Interviewer: A phenylalanine, with its large aromatic ring, begins the chain of our target, a toprim domain-containing protein from Enterobacteriaceae. The design is a helical minibinder of 86 residues.

Target sequence: FDPHYDSGSSTWTLGVAEGIENALSVVEATSTPCWAASSAWCLENVTVPDFLLPPPDVNSINFYIWAAKDIANSQGTRAGIEAAQRLQSRMVEFLAKRYPASKLTIEVFEPAQDIPDGKKGIDWNDVLQLTGQDGFPIHWAPECLNQL

Starting binder: SLLAEFRGLSPEQKVMRLFERYMKAMLGRIPYEEAQREAIELLREGMDSEERAEKFRAYVERNRAKGRKRVAAAYQFLLDAAERAQ

Predicted starting complex, target first:
Amino acid sequence: FDPHYDSGSSTWTLGVAEGIENALSVVEATSTPCWAASSAWCLENVTVPDFLLPPPDVNSINFYIWAAKDIANSQGTRAGIEAAQRLQSRMVEFLAKRYPASKLTIEVFEPAQDIPDGKKGIDWNDVLQLTGQDGFPIHWAPECLNQL
Amino acid sequence: SLLAEFRGLSPEQKVMRLFERYMKAMLGRIPYEEAQREAIELLREGMDSEERAEKFRAYVERNRAKGRKRVAAAYQFLLDAAERAQ
């Protein structure tokens, strides 16, 4: 879904997740817009094209990064969360420079659940199946999807 | 225009925009046939549709092998559109 702009509150919102299944789960559970990146690398390198950016006088900007939780590799690195954190840092720098007067909410969301024994990770599609929408940190009214 | 804006996107942004057509259809915002028609137009006019069909086919096969049915269905939508765009 394209970014949502609420003119009443002057609020711009976009989410991004790795993979279409996770992006659909986010949209179903939260009623917020979410892009599907085709890989973790695509997620980390996501950019917003100029014609989709917030208007110059936007009051609030929400950018939600829906990271999967993965088992750390042999070097102790969790690729999913670290890629999301690199995206977060890059987007904070970009948006703060371009929108210096706006309130920025640039969040990385990771599943709160533990990775089940014998699994390599847990993603937002898994969270939806385990908890429904209750496991998600954002809950817009369901009718907000009609405005996306 | 939408096509002119699409042509200026990176390959990754283009794929994200194509997935958006599928997502709107799956959430009931547009008919599936309309999403397909729009994806075909974008692939025909804004991408190398033959190269993309090969990549989407590989993604379908890989995700089916991993049991990721919803992901495979999304790439199948893109594959079908890319084949029709040729």

How do they meet?

Designer: The binder's second helix lies across target F1, I20, L24 and the strand around A36, with the fifth helix alongside. All structures and outcomes here come from computational prediction, and real binding may differ.

Interviewer: The first round is Y22A. Binder Y22, in the second helix, rests against target I20. What happens?

Designer: The replacement is predicted to be harmful, so the starting design remains our baseline. The binder can no longer be placed reliably, which suggests that the ring supports the fit around I20.

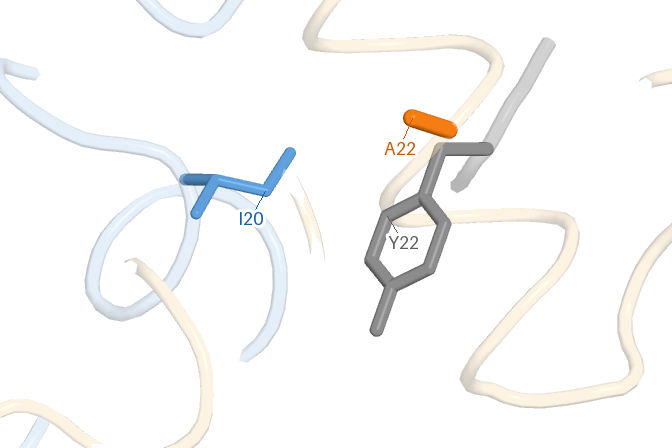
Binder Y22A overlaid on the earlier pose beside target I20, with the old side chain gray, the new one orange and target residues blue. The close-ups each come from a single predicted structure, whose polar contacts are dashed; the text goes by what most predictions agree on, which may be fewer bonds.

Interviewer: Next door, binder M23 reaches target F1, I20, A23 and L24. What about M23G?

Designer: Computed binding goes down, and the binder's position becomes uncertain. Glycine probably leaves this hydrophobic patch uncovered, and its flexibility may also loosen the helix.

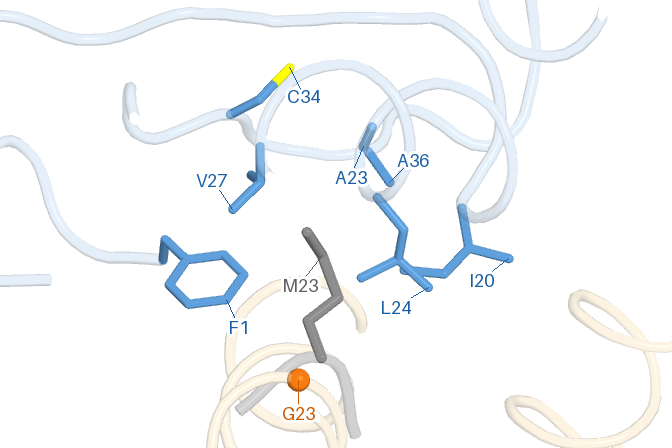
Binder M23G among target F1, I20, A23 and L24.

Interviewer: And L27R? That binder leucine, a turn further along, meets target F1, L24 and V27.

Designer: It scores below the baseline, with no dependable bound arrangement. Those target side chains are nonpolar and likely offer little compensation for burying a charge.

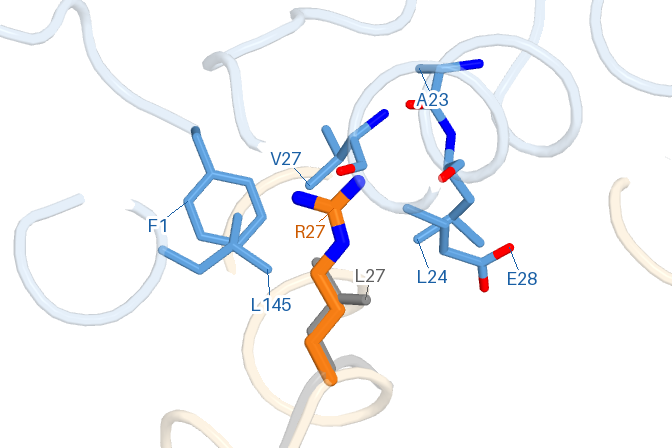
Binder L27R overlaid on the earlier pose near target F1, L24 and V27.

Interviewer: Early in the same helix, binder E12 lies against target W41 and C42. How does E12D fare?

Designer: It is predicted to be helpful and joins the baseline. Aspartate only grazes those residues. Elsewhere, binder L9 gains target F51, while binder F19, E20 and R29 lose some packing. A shorter acid may be easier to accommodate here, though the contacts do not clearly explain the gain.

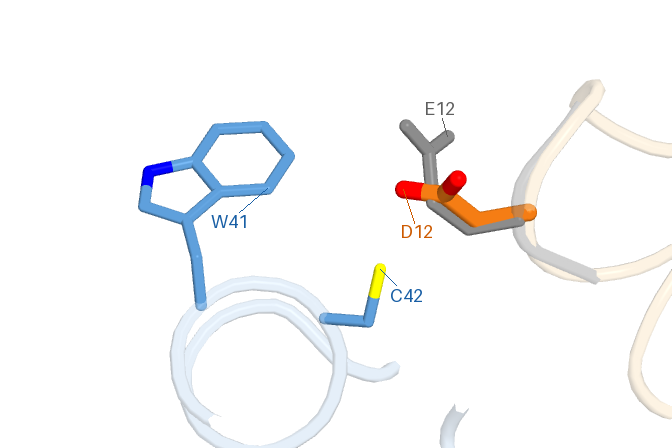
Binder E12D beside target W41 and C42.

Interviewer: In the fifth helix, binder R70 now leans on target E21, forms a salt bridge with it and hydrogen bonds to target N125. What does R70L do?

Designer: It is predicted to be very damaging, and the docking becomes uncertain. Leucine's side chain can make neither polar interaction, which probably accounts for the loss.

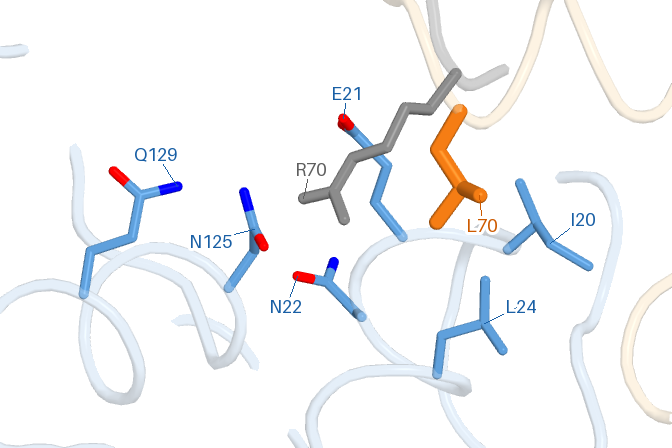
Binder R70L overlaid on the earlier pose near target E21, L24 and N125.

Interviewer: Back in the second helix, binder R17 makes a salt bridge with target D2. What about R17K?

Designer: It is computed to be unfavorable. The bridge survives, but binder M16 loses target A36 and binder R29 loses target N146, even as binder R70 gains a bridge to target E28. Arginine's reach and shape may help seat the helix in a way that charge alone cannot.

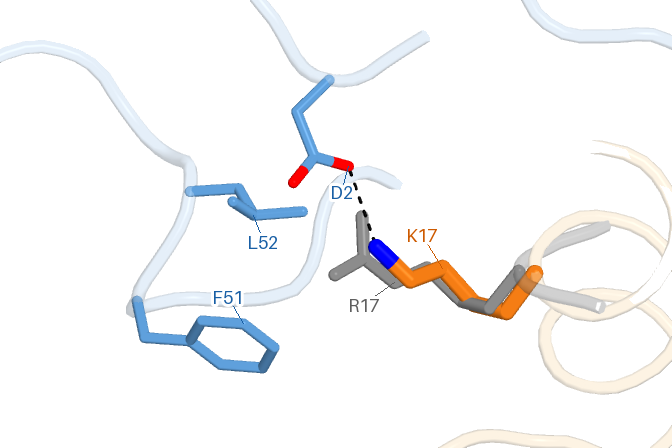
Binder R17K with target D2, F51 and L52.

Interviewer: The next round is L9F, in the loop before that helix, where the leucine touches target P49 and F51.

Designer: Computed binding goes down sharply. Phenylalanine keeps the same partners, and binder R29 adds a hydrogen bond to target N146, so the contacts leave the drop unexplained. The ring may be too bulky for this spot.

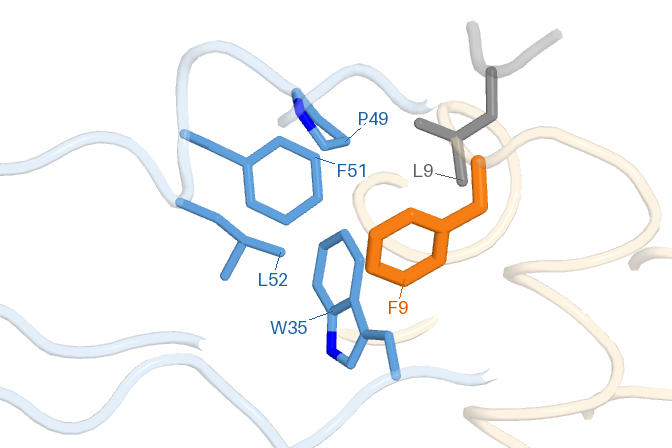
Binder L9F near target P49 and F51.

Interviewer: Binder Y75, in the fifth helix, only brushes target S38. What follows from Y75F?

Designer: It scores far below the baseline, and no reliable placement emerges. Only a hydroxyl is removed, so that group may matter near S38 or within the binder's own fold. The faint contact alone cannot explain so large an effect.

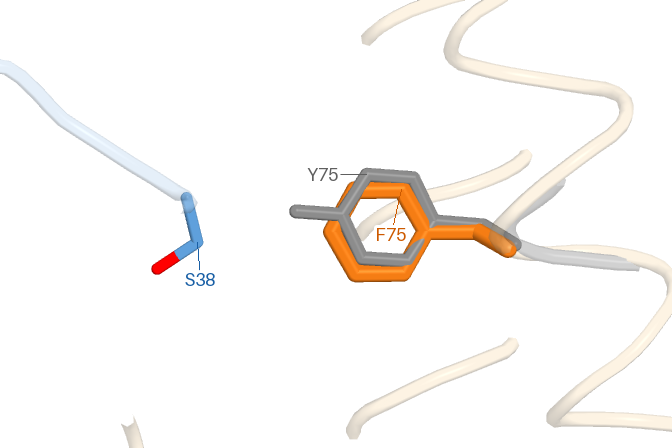
Binder Y75F overlaid on the earlier pose beside target S38.

Interviewer: From the second helix, binder M16 contacts target V46 and the strand residues W35, A36 and A37. How about M16L?

Designer: It is predicted to be severely harmful, leaving the binding mode unresolved. Both residues are hydrophobic, so shape is the likely issue: slender, flexible methionine may follow the strand where branched leucine cannot.

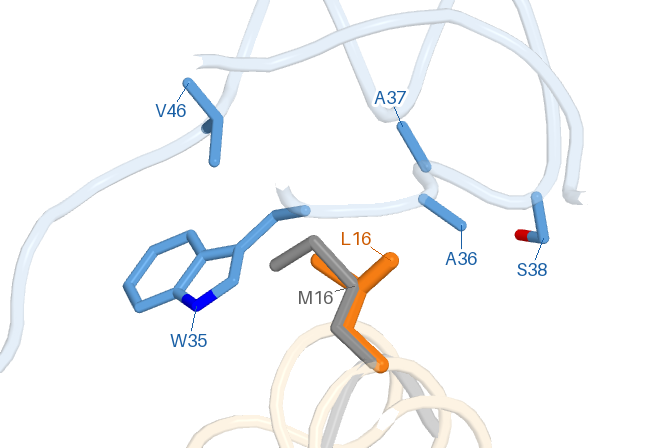
Binder M16L overlaid on the earlier pose against target W35, A36, A37 and V46.

Interviewer: A turn later, binder E20 touches target F1 and hydrogen bonds to the backbone of target D2, close to that residue's negative charge. What does E20D do?

Designer: Computed binding goes up, and it is carried forward with E12D. Aspartate hydrogen bonds to the backbone of F1, still near the charge of D2. Binder F19, L27 and R29 gain packing, while binder L9 loses target F51, binder Q13 a hydrogen bond to target T47, and binder R70 its bridge to target E21. The shorter side chain may let the helix settle better.

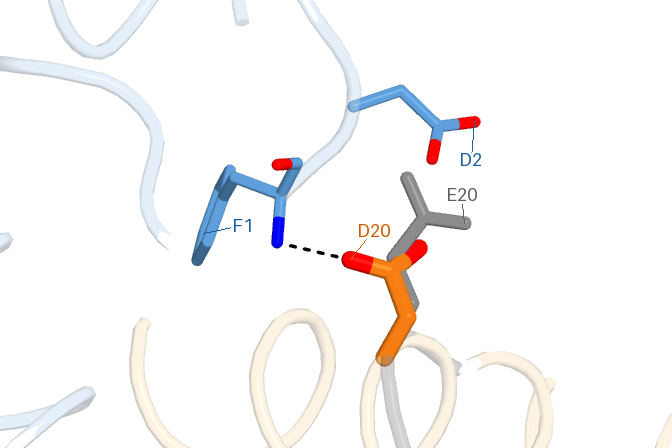
Binder E20D beside target F1 and D2.

Interviewer: Binder L27 now touches target F1, L24, V27 and E28. What happens with L27F?

Designer: It is predicted to be advantageous and enters the baseline. The ring keeps those neighbors and probably fills the space between them more fully. Hydrogen bonds also appear from binder Q13 to target T47, binder D20 to the target D2 backbone, and binder R70 to target S25.

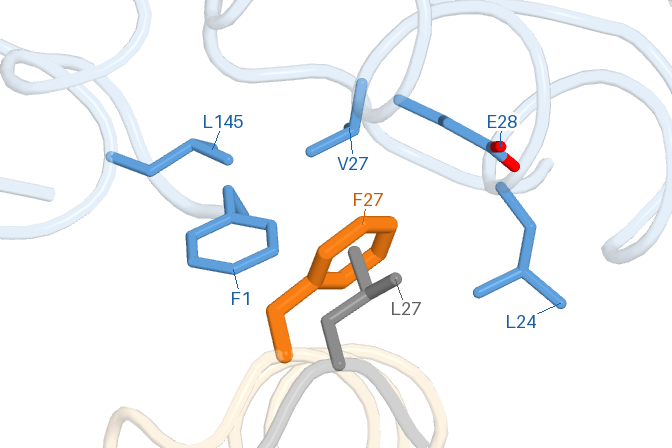
Binder L27F among target F1, L24, V27 and E28.

Interviewer: Binder K24, on the same helix, also lies against target F1. What about reversing its charge with K24E?

Designer: It is predicted to be tolerated, scoring about level, and the baseline keeps lysine. Glutamate still meets F1, though it sits near the like charge of target D2 and some contacts elsewhere lapse. The ring probably uses the hydrocarbon stem that both side chains offer.

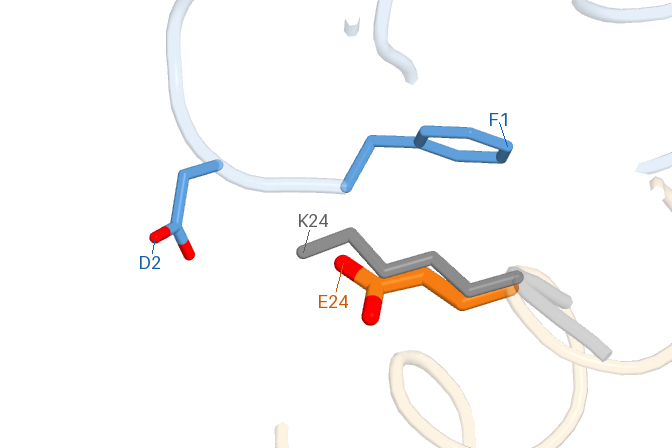
Binder K24E near target F1 and D2.

Interviewer: Then comes R70Q. In this baseline the arginine rests on target L24 and hydrogen bonds to target S25 and N125.

Designer: That replacement is computed to be unfavorable. Glutamine touches target E21 instead, without those bonds. Taken with the leucine result, this suggests that the site prefers a long, positively charged hydrogen bond donor.

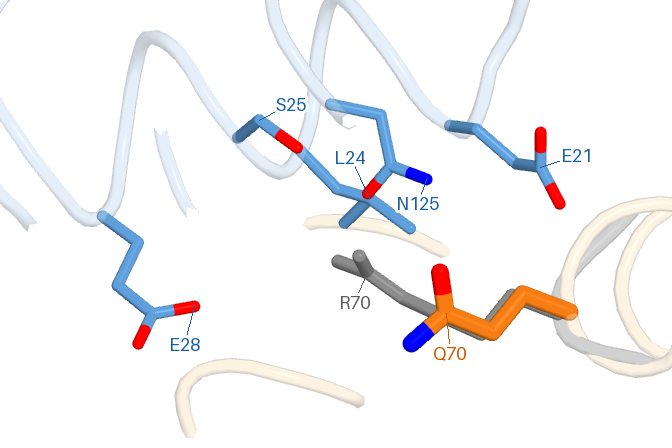
Binder R70Q with target E21, L24, S25 and N125.

Interviewer: And R68K? Binder R68 sits in a nearby loop with no consistent partner on the target.

Designer: It is predicted to be harmless but brings no clear gain, so arginine stays. Lysine just skims target E21, consistent with a peripheral position where either positive residue serves.

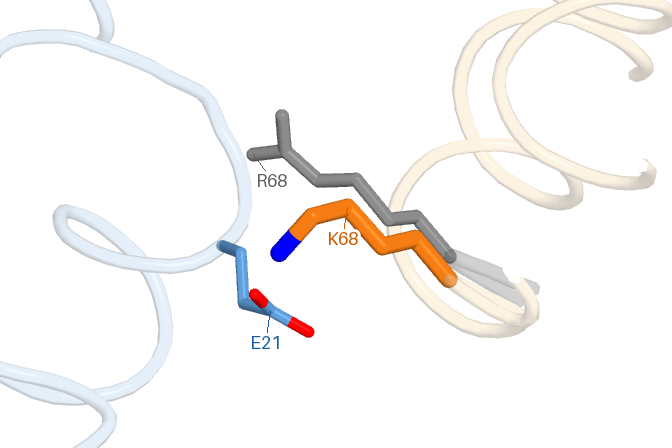
Binder R68K near target E21.

Interviewer: Binder Y22 by now makes only glancing contact with target I20. How does Y22I fare?

Designer: It scores below the baseline. Isoleucine touches I20 just as lightly. Some contacts form elsewhere, but binder D20 loses its bond to the target D2 backbone and binder R70 its bond to target N125. Since alanine is also unfavorable, tyrosine may act by bracing the surrounding structure.

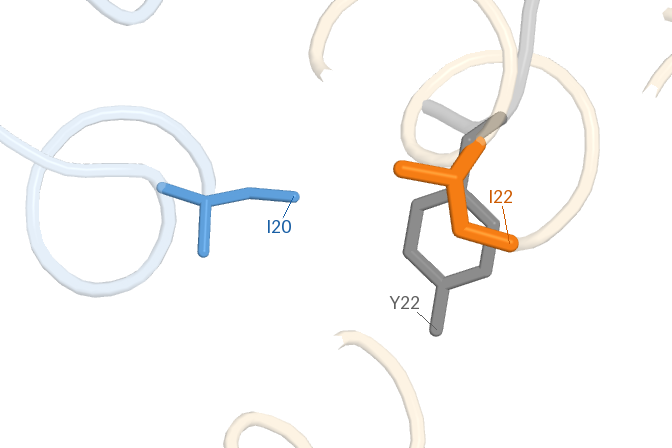
Binder Y22I beside target I20.

Interviewer: What about F27M, where the binder's ring sits among target F1, L24, V27 and E28?

Designer: Computed binding goes down steeply. Methionine loses V27 while keeping the others, and binder R70 lets go of target S25, although binder R29 gains packing with target L145. A thin, flexible chain probably fills this patch less well than a ring.

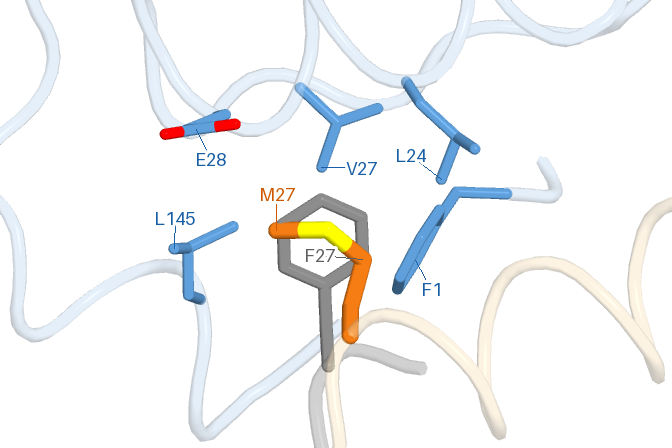
Binder F27M among target F1, L24, V27 and E28.

Interviewer: And F27R, replacing the same ring among the same neighbors?

Designer: It is predicted to be highly damaging, with no trustworthy placement of the binder. As with L27R, the likely cost is pushing a charge into a mostly nonpolar patch, despite the acidic target E28 nearby.

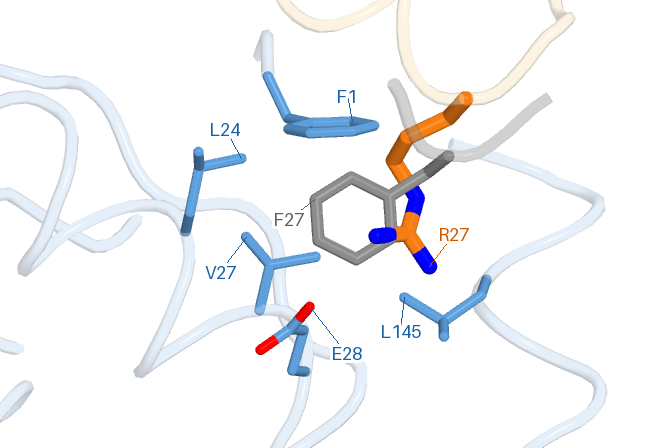
Binder F27R overlaid on the earlier pose near target F1, L24, V27 and E28.

Interviewer: Binder R17 still forms its salt bridge with target D2. What does R17Y do?

Designer: It is computed to be strongly unfavorable. Tyrosine finds no lasting target partner. Binder K24 takes up a bridge to D2, while binder D20 loses its bond to that residue's backbone. Together with the lysine result, this suggests that both arginine's charge and its geometry matter.

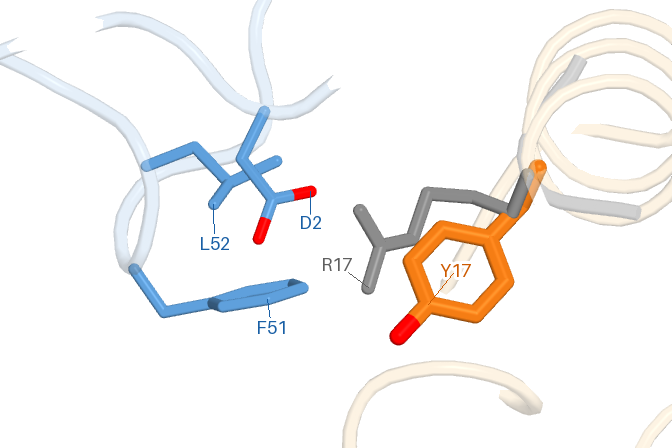
Binder R17Y with target D2, F51 and L52.

Interviewer: Which design comes out best overall?

Designer: The one carrying E12D+E20D+L27F. It scores far above the start, and its interface is predicted with confidence.

Final binder: SLLAEFRGLSPDQKVMRLFDRYMKAMFGRIPYEEAQREAIELLREGMDSEERAEKFRAYVERNRAKGRKRVAAAYQFLLDAAERAQ

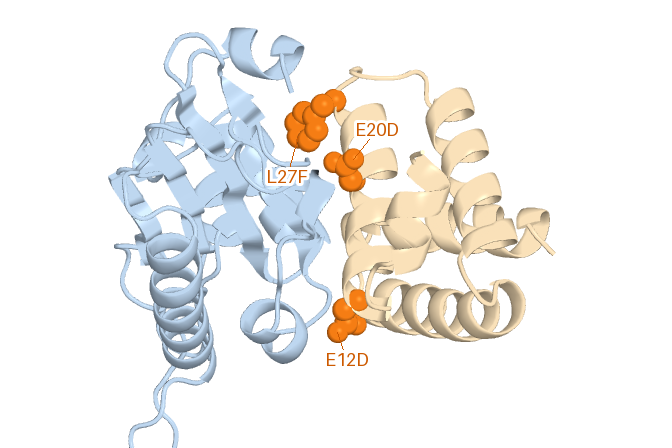
The final complex, with the target pale blue, the binder pale orange and the side chains changed by E12D+E20D+L27F as orange spheres.

Interviewer: So what does this target want from a binder?

Designer: The predictions favor a helix with a closely fitted hydrophobic face. Binder M16 lays an unbranched chain along the target strand, binder M23 fills the space between target F1 and I20, and binder F27 sets a ring against target F1, L24 and V27. Binder F19 belongs to this face too, though no replacement tests it.

Around that core, they favor short acids at binder positions 12 and 20, arginine at 17 for target D2, and arginine at 70 for target S25 and N125. Binder Q13 and R29, also untested, hydrogen bond to the target backbone at T47 and the chain's far end, respectively. Binder L9, Y22 and Y75 are best kept, while positions 24 and 68 show some freedom.

On the binder, the predictions argue against arginine or methionine at 27, glycine at 23, and assuming that a similar side chain is a safe one: M16L and Y75F are small chemical changes with large computed costs.